User: What surface does this nanobody cover on its target, urease subunit gamma from Blochmanniella pennsylvanica?

Target sequence: MKLLPREKDKLLLFTAALLAEKRRNRGLKLNYPEAIALISAVILEGAREGKSVAELMDVGKNVLTRDDVMIGVPEMITNVQVEATFSDGTKLVTVHDPII

Starting nanobody: QVQLQESGGGSVQAGGSLTLSCAASGYTSDVFMFGWFRQAPGKENEGVAAIFVDGGKTTYADSVKGRFTISRDNAKDTVYLRMNSLKPEDTAIYYCASGFVYGDTNTFESYWGQGTQVTVSS

Co-folded model of the target and the binder:
């Protein structure tokens, strides 16, 4: 495999997000790991688009609503942490309470 | 940690079939999805197929839709990729991957096998 460890995570993460989005588009509720995967992928994609950490912390709070997820999932996800690459280096993005 | 071992690779003629297997061992209870990826010589890694553990939802790359099927045997922690109507373009090293979320930080992580070679001759 010619990939760095974080590049491998990104490949599978984007696939997970695709599946989660298909589930949401059918009106199905996301479970805990599906919600994490979708939020994380949106944050990573935003970093590649040039958004700042501050912008991504806001973007991450607008990915999923309580109605998009199974009962109890918002309370299980007190934060999501994503390591993302920016033009000025690799940074940790922490989104607090992403599902209100 | 999870360990993944691919098997079932080999050489076939165009139009032939192969089934790849991926045996998962170790801490498999937290795995929420599996995927198959491939890398042909001189090309980037490509997602081939994936399956959610819960509910069995699948996705496929456009290049393999209708020819490849991903499936999972829940009792054996084994994921399969059934490949029909193989083409020379399918020649690659095929990798199995699994996805986890760590609860302390809600961080997505992946584990990967070492790969199995598939060669399709014309």
């Amino acid at each position: 495999m010619k990939l760095l460890p974080r590049e491998k995570d990104k490949l599978l993460l984007f696939t997970a997000a695709l599946l989660a989005e298909k589930r949401r588009n059918r009106g199905l509720k996301l479970n805990y790991p599906e919600a994490i995967a979708l939020i994380s992928a949106v944050i990573l994609e935003g970093a590649r688009e040039g958004k700042s950490v501050a912008e991504l912390m806001d973007v991450g709070k607008n990915v999923l609503t309580r109605d998009d997820v199974m009962i109890g999932v918002p309370e299980m996800i007190t934060n999501v942490q994503v390591e993302a690459t920016f033009s000025d280096g690799t940074k940790l993005v922490t989104v607090h309470d992403p599902i209100i | 940690q999870v360990q993944l071992q691919e098997s079932g690779g080999g050489s076939v003629q165009a139009g032939g079939s192969l089934t790849l297997s991926c045996a998962a061992s170790g801490y498999t209870s937290d795995v929420f999805m599996f995927g198959w990826f491939r890398q042909a010589p001189g090309k980037e890694n490509e997602g081939v197929a994936a399956i959610f553990v819960d509910g069995g939802k699948t996705t496929y790359a456009d290049s393999v839709k209708g020819r490849f099927t991903i499936s999972r045997d829940n009792a054996k922690d084994t994921v399969y990729l059934r490949m029909n109507s193989l083409k020379p373009e399918d020649t690659a090293i095929y990798y199995c991957a699994s996805g986890f979320v760590y609860g302390d930080t809600n961080t997505f992580e992946s584990y990967w096998g070492q790969g199995t070679q598939v060669t399709v001759s014309s």

Reply: It covers a largely hydrophobic helical face, with the target's L12, A16, L19 and P33 in the middle and charged D9, R23 and R26 at the edges. Numbering is sequential along each chain, not by an antibody scheme. All structures and binding outcomes here are computed, not measured.

User: The first round mutates the binder's CDR1 and CDR2 with G35Q and D54S. G35 grazes the target's L12, while D54 hydrogen-bonds to its R23 and N31. What happens?

Reply: Predicted binding is improved, making this the current lead. Q35 hydrogen-bonds to the target's T15, while S54 only brushes N31. Either mutation could be responsible.

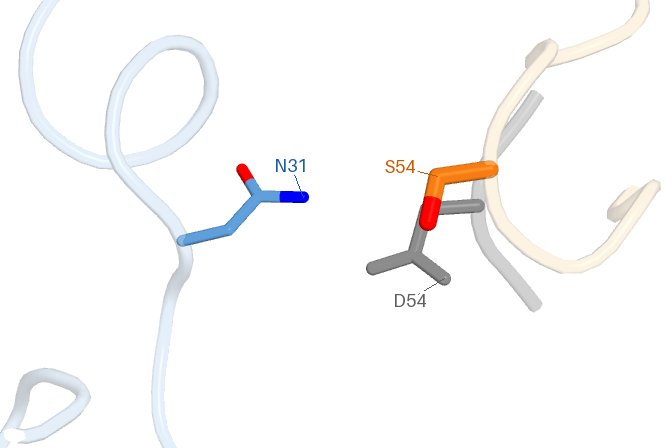
D54S beside the target's N31, with old side chains gray, new ones orange and target residues blue. Each close-up shows one of several predicted models, with close polar atoms joined by dashes; the text follows the consensus of the predictions, so the two can differ.

User: What about F32W, A97S and F108W? The binder's F32 rests on target A16 and P33, its A97 on L12, and its F108 on L12 and L13.

Reply: Predicted binding is greatly reduced. W32 loses A16, S97 hardly reaches L12, and W108 spreads onto A16 and P33. The tryptophans may compete for that patch.

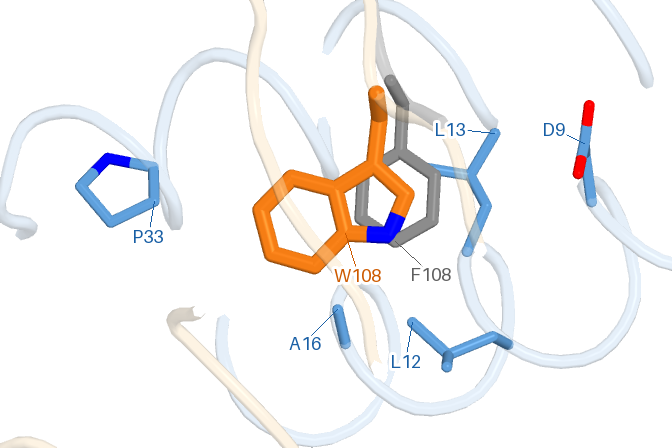
F108W with the target's L12, L13, A16 and P33.

User: And Q35A with V101P? Q35 bonds to the target's T15, and V101 in CDR3 lies against its Y32, P33 and I36.

Reply: Predicted binding is sharply reduced, with no reliable placement of the nanobody. Proline may distort CDR3, though its effect is not isolated.

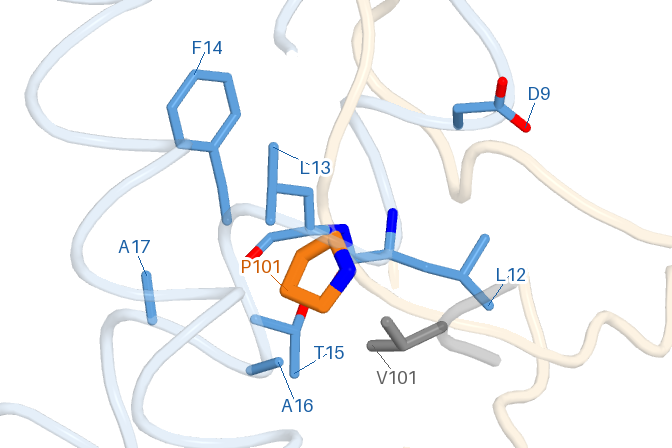
V101P, overlaid on the earlier pose, with the target's L12, L13 and A16.

User: Next come M33R, T105F and F108R. M33 touches target L12 and T15, T105 shares a backbone hydrogen bond with Q81, and F108 covers L12 and L13.

Reply: The complex cannot be modelled confidently, and predicted binding is much reduced. Arginines would be costly to bury against leucines, but any of the three could be the cause.

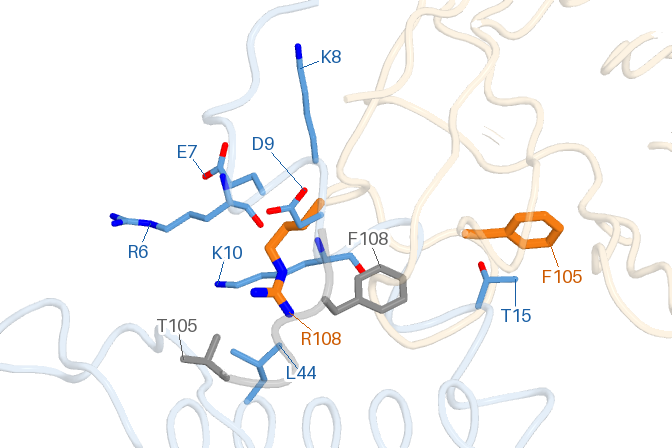
F108R and T105F, overlaid on the earlier pose, with the target's K8, D9 and K10.

User: What does T105F do alone, where threonine sits against the target's Q81?

Reply: It leaves predicted binding greatly reduced, with no dependable pose, so it could explain the previous round by itself. A bulky ring may not fit beside this strand.

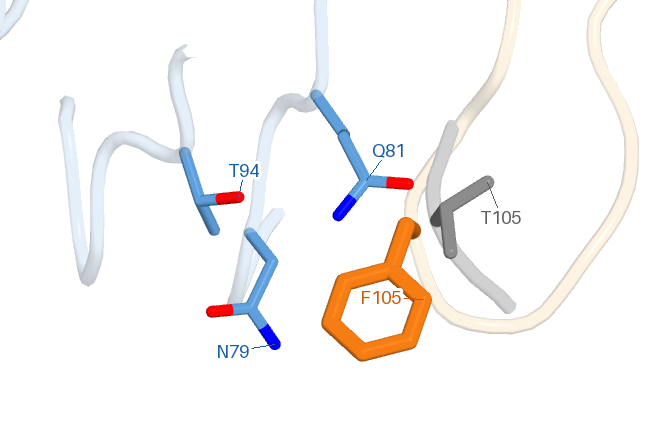
T105F with the target's N79, Q81 and T94.

User: How does K57L fare? This CDR2 lysine touches the target's L19 and lies near its R26.

Reply: Predicted binding is improved, and this becomes the current lead. L57 packs against target L19, K22 and R23. Leucine probably helps by removing charge repulsion and fitting the hydrocarbon stems of those basic side chains.

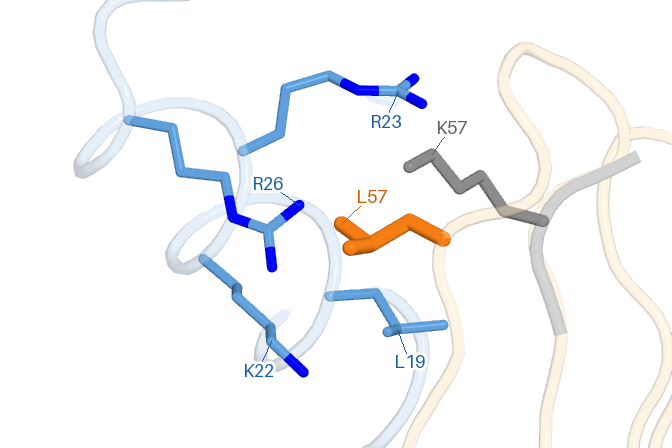
K57L with the target's L19, K22, R23 and R26.

User: Then S54N, where the serine now has a backbone-mediated hydrogen bond with the target's R23?

Reply: Predicted binding is essentially unchanged, so serine stays. Asparagine keeps the bond, which may explain the tolerance.

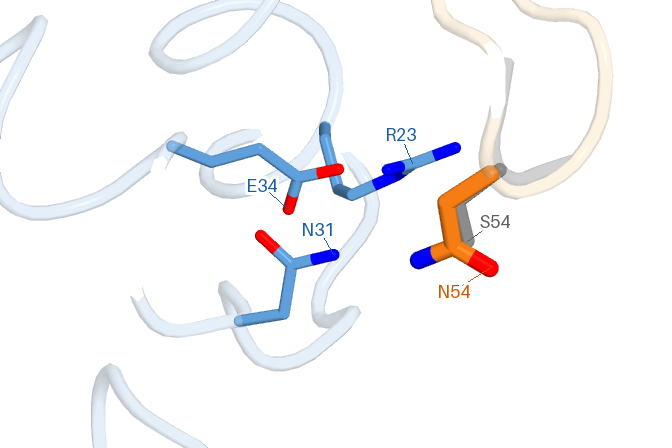
S54N with the target's R23, N31 and E34.

User: Consider F32I, Q35K and F108N. F32 now spans target A16, P33, E34 and A37, Q35 bonds to T15, and F108 meets D9, L12 and L13.

Reply: Together they leave predicted binding heavily reduced and the pose uncertain. Removing both rings while placing a charge near the hydrophobic center plausibly undermines the packing.

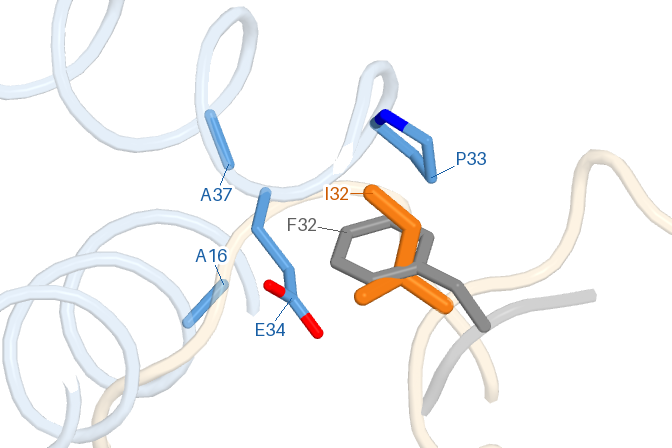
F32I, overlaid on the earlier pose, with the target's A16, P33, E34 and A37.

User: What of Y102L, T105E and S110N in CDR3? Y102 skims the target's Y32, T105 now only grazes N79 and Q81, and S110 hydrogen-bonds to D9 through side chain and backbone.

Reply: Predicted binding is greatly reduced, and no trustworthy pose emerges. Asparagine might disrupt the bonds to D9, or glutamate might suit the strand poorly.

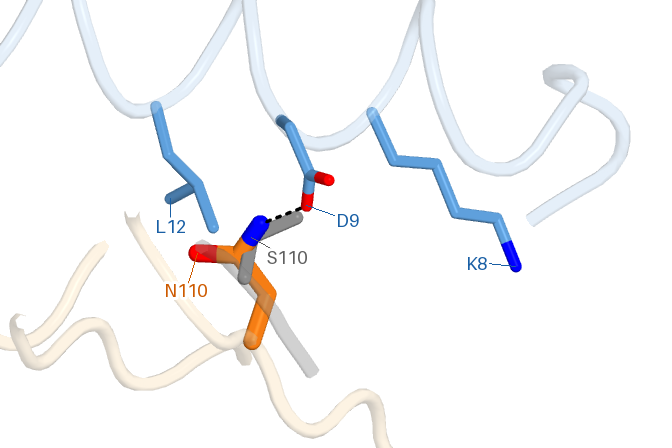
S110N with the target's K8, D9 and L12.

User: Now M33I and G55D. M33 lies on target T15 and A16, and G55 is just within reach of R23.

Reply: Here predicted binding is reduced. I33 adds contacts with L12 and L19, and D55 forms a salt bridge with R23, but the binder's S54 loses its bond to that arginine. Replacing glycine may strain the CDR2 turn, although the contacts do not settle it.

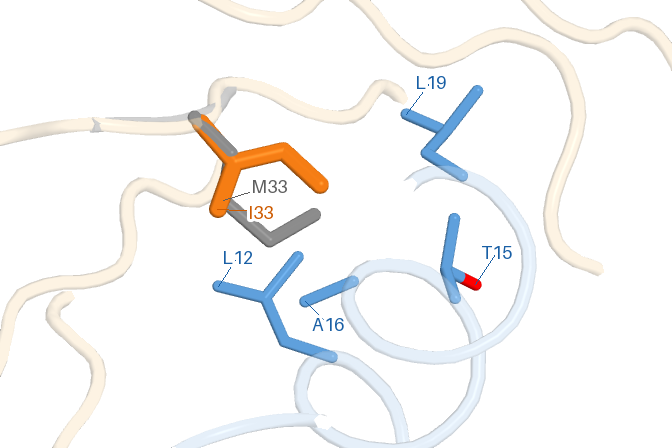
M33I with the target's L12, T15, A16 and L19.

User: And F32Q alone, replacing the ring over the target's A16, P33, E34 and A37?

Reply: Predicted binding is strongly reduced. Q32 retains only P33, and the binder's F52 loses target A20 and E34. The phenyl ring seems both to fill this patch and to support CDR2.

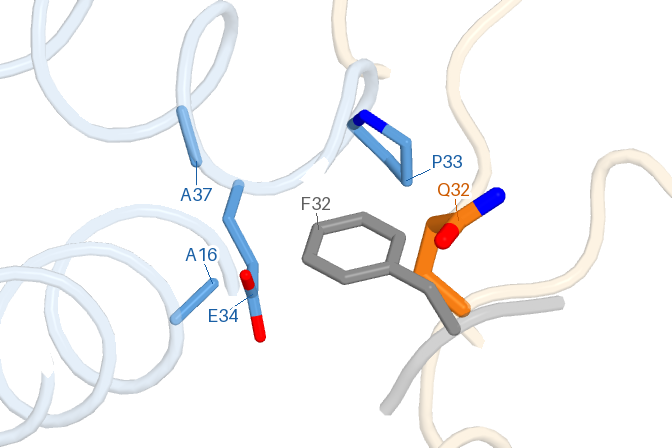
F32Q with the target's A16, P33, E34 and A37.

User: What about F32L on that same patch, together with L57W, where leucine contacts target L19, K22 and R23?

Reply: Predicted binding is reduced by a wide margin. L32 misses A16 and A37, while W57 trades L19 and K22 for R26 and L28. Both may fit their sites poorly.

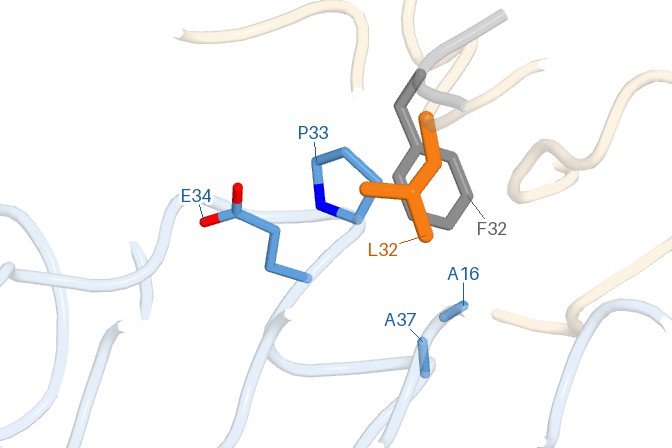
F32L with the target's A16, P33, E34 and A37.

User: How about V101T, G103Y and F108Y? V101 touches target Y32, P33 and I36, G103 skirts Y32, and F108 covers D9, L12 and L13.

Reply: The result is much reduced predicted binding. T101 keeps only P33, Y103 reaches M76, and Y108 loses D9. The new hydroxyls at 101 and 108 may be awkward to bury, but neither is tested alone.

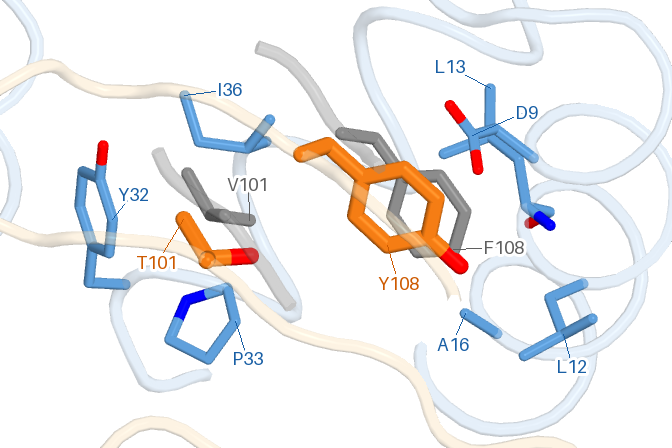
F108Y and V101T with the target's L12, L13, Y32, P33 and I36.

User: Next are M33I, Q35G and G103S. M33 contacts target T15 and A16, Q35 bonds to T15, and G103 has only a glancing contact with Y32.

Reply: With these, predicted binding is improved, and all three enter the current lead. I33 covers L12, T15, A16 and L19, and S103 packs against Y32. G35 gives up the T15 bond, so that bond appears dispensable. Credit cannot be divided, but isoleucine's presence here points toward G55D as the earlier problem.

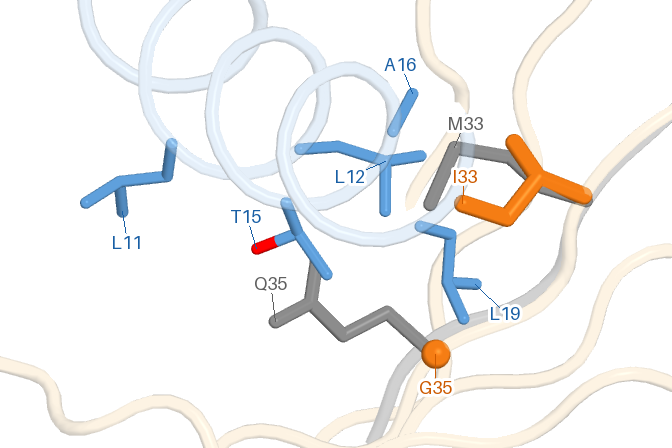
M33I and Q35G with the target's L12, T15, A16 and L19.

User: What does S54N do in this background, with serine still bonded to the target's R23?

Reply: Again predicted binding is about the same, and serine is kept. The backbone-mediated bond persists, apparently indifferent to the swap.

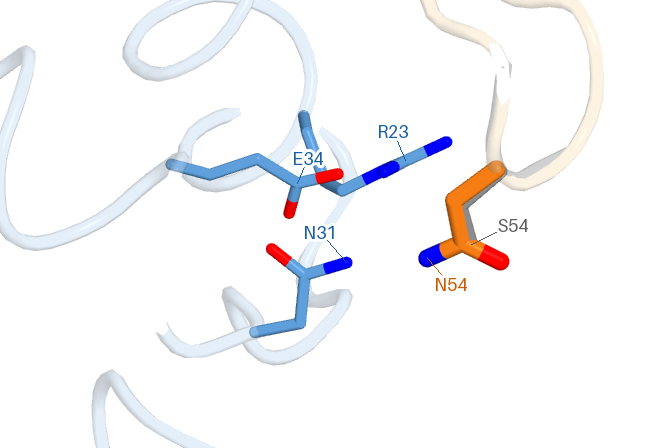
S54N with the target's R23, N31 and E34.

User: And Y102L by itself, where tyrosine only skims the target's Y32?

Reply: Predicted binding is effectively unchanged, so tyrosine remains. Leucine makes just as little contact, suggesting that T105E or S110N caused the loss when the three were combined.

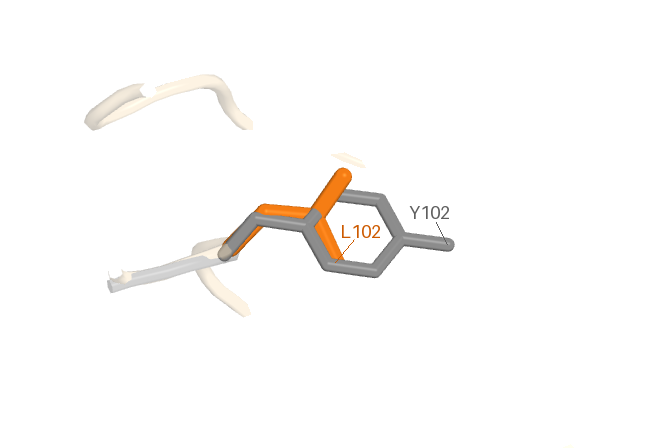
A close-up of Y102L.

User: Which design comes out best overall?

Reply: The current lead, which differs from the start by M33I, D54S, K57L and G103S. Its predicted binding is greatly improved, and its interface is modelled confidently.

Final nanobody: QVQLQESGGGSVQAGGSLTLSCAASGYTSDVFIFGWFRQAPGKENEGVAAIFVSGGLTTYADSVKGRFTISRDNAKDTVYLRMNSLKPEDTAIYYCASGFVYSDTNTFESYWGQGTQVTVSS

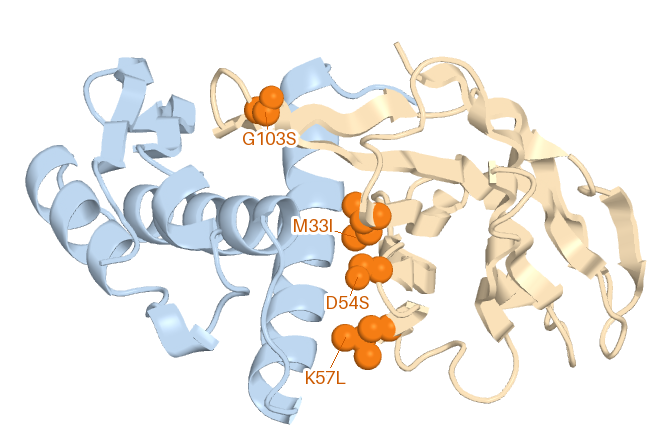
The final complex, with the target pale blue, the binder pale orange and changed side chains as orange spheres.

User: So what does this target want from a binder?

Reply: The predictions favor hydrophobic cover for the target's central helices: phenylalanine at binder position 32 over A16, P33 and A37, I33 along L12 to L19, V101 against Y32 and I36, and F108 on L12 and L13. Beside the target's basic K22, R23 and R26, they prefer leucine to lysine at binder position 57. The binder's F52 and W112 add packing, and its N106 and S110 hydrogen-bond to target Y32 and D9, though none of these four is tested alone.

Binder positions 54 and 102 tolerate the swaps tried. The clearest things to avoid are glutamine at 32 and phenylalanine at 105. Combined mutations also argue, less firmly, against other replacements for F32, V101 or F108, charges near the hydrophobic center, and aspartate at 55, even with its salt bridge.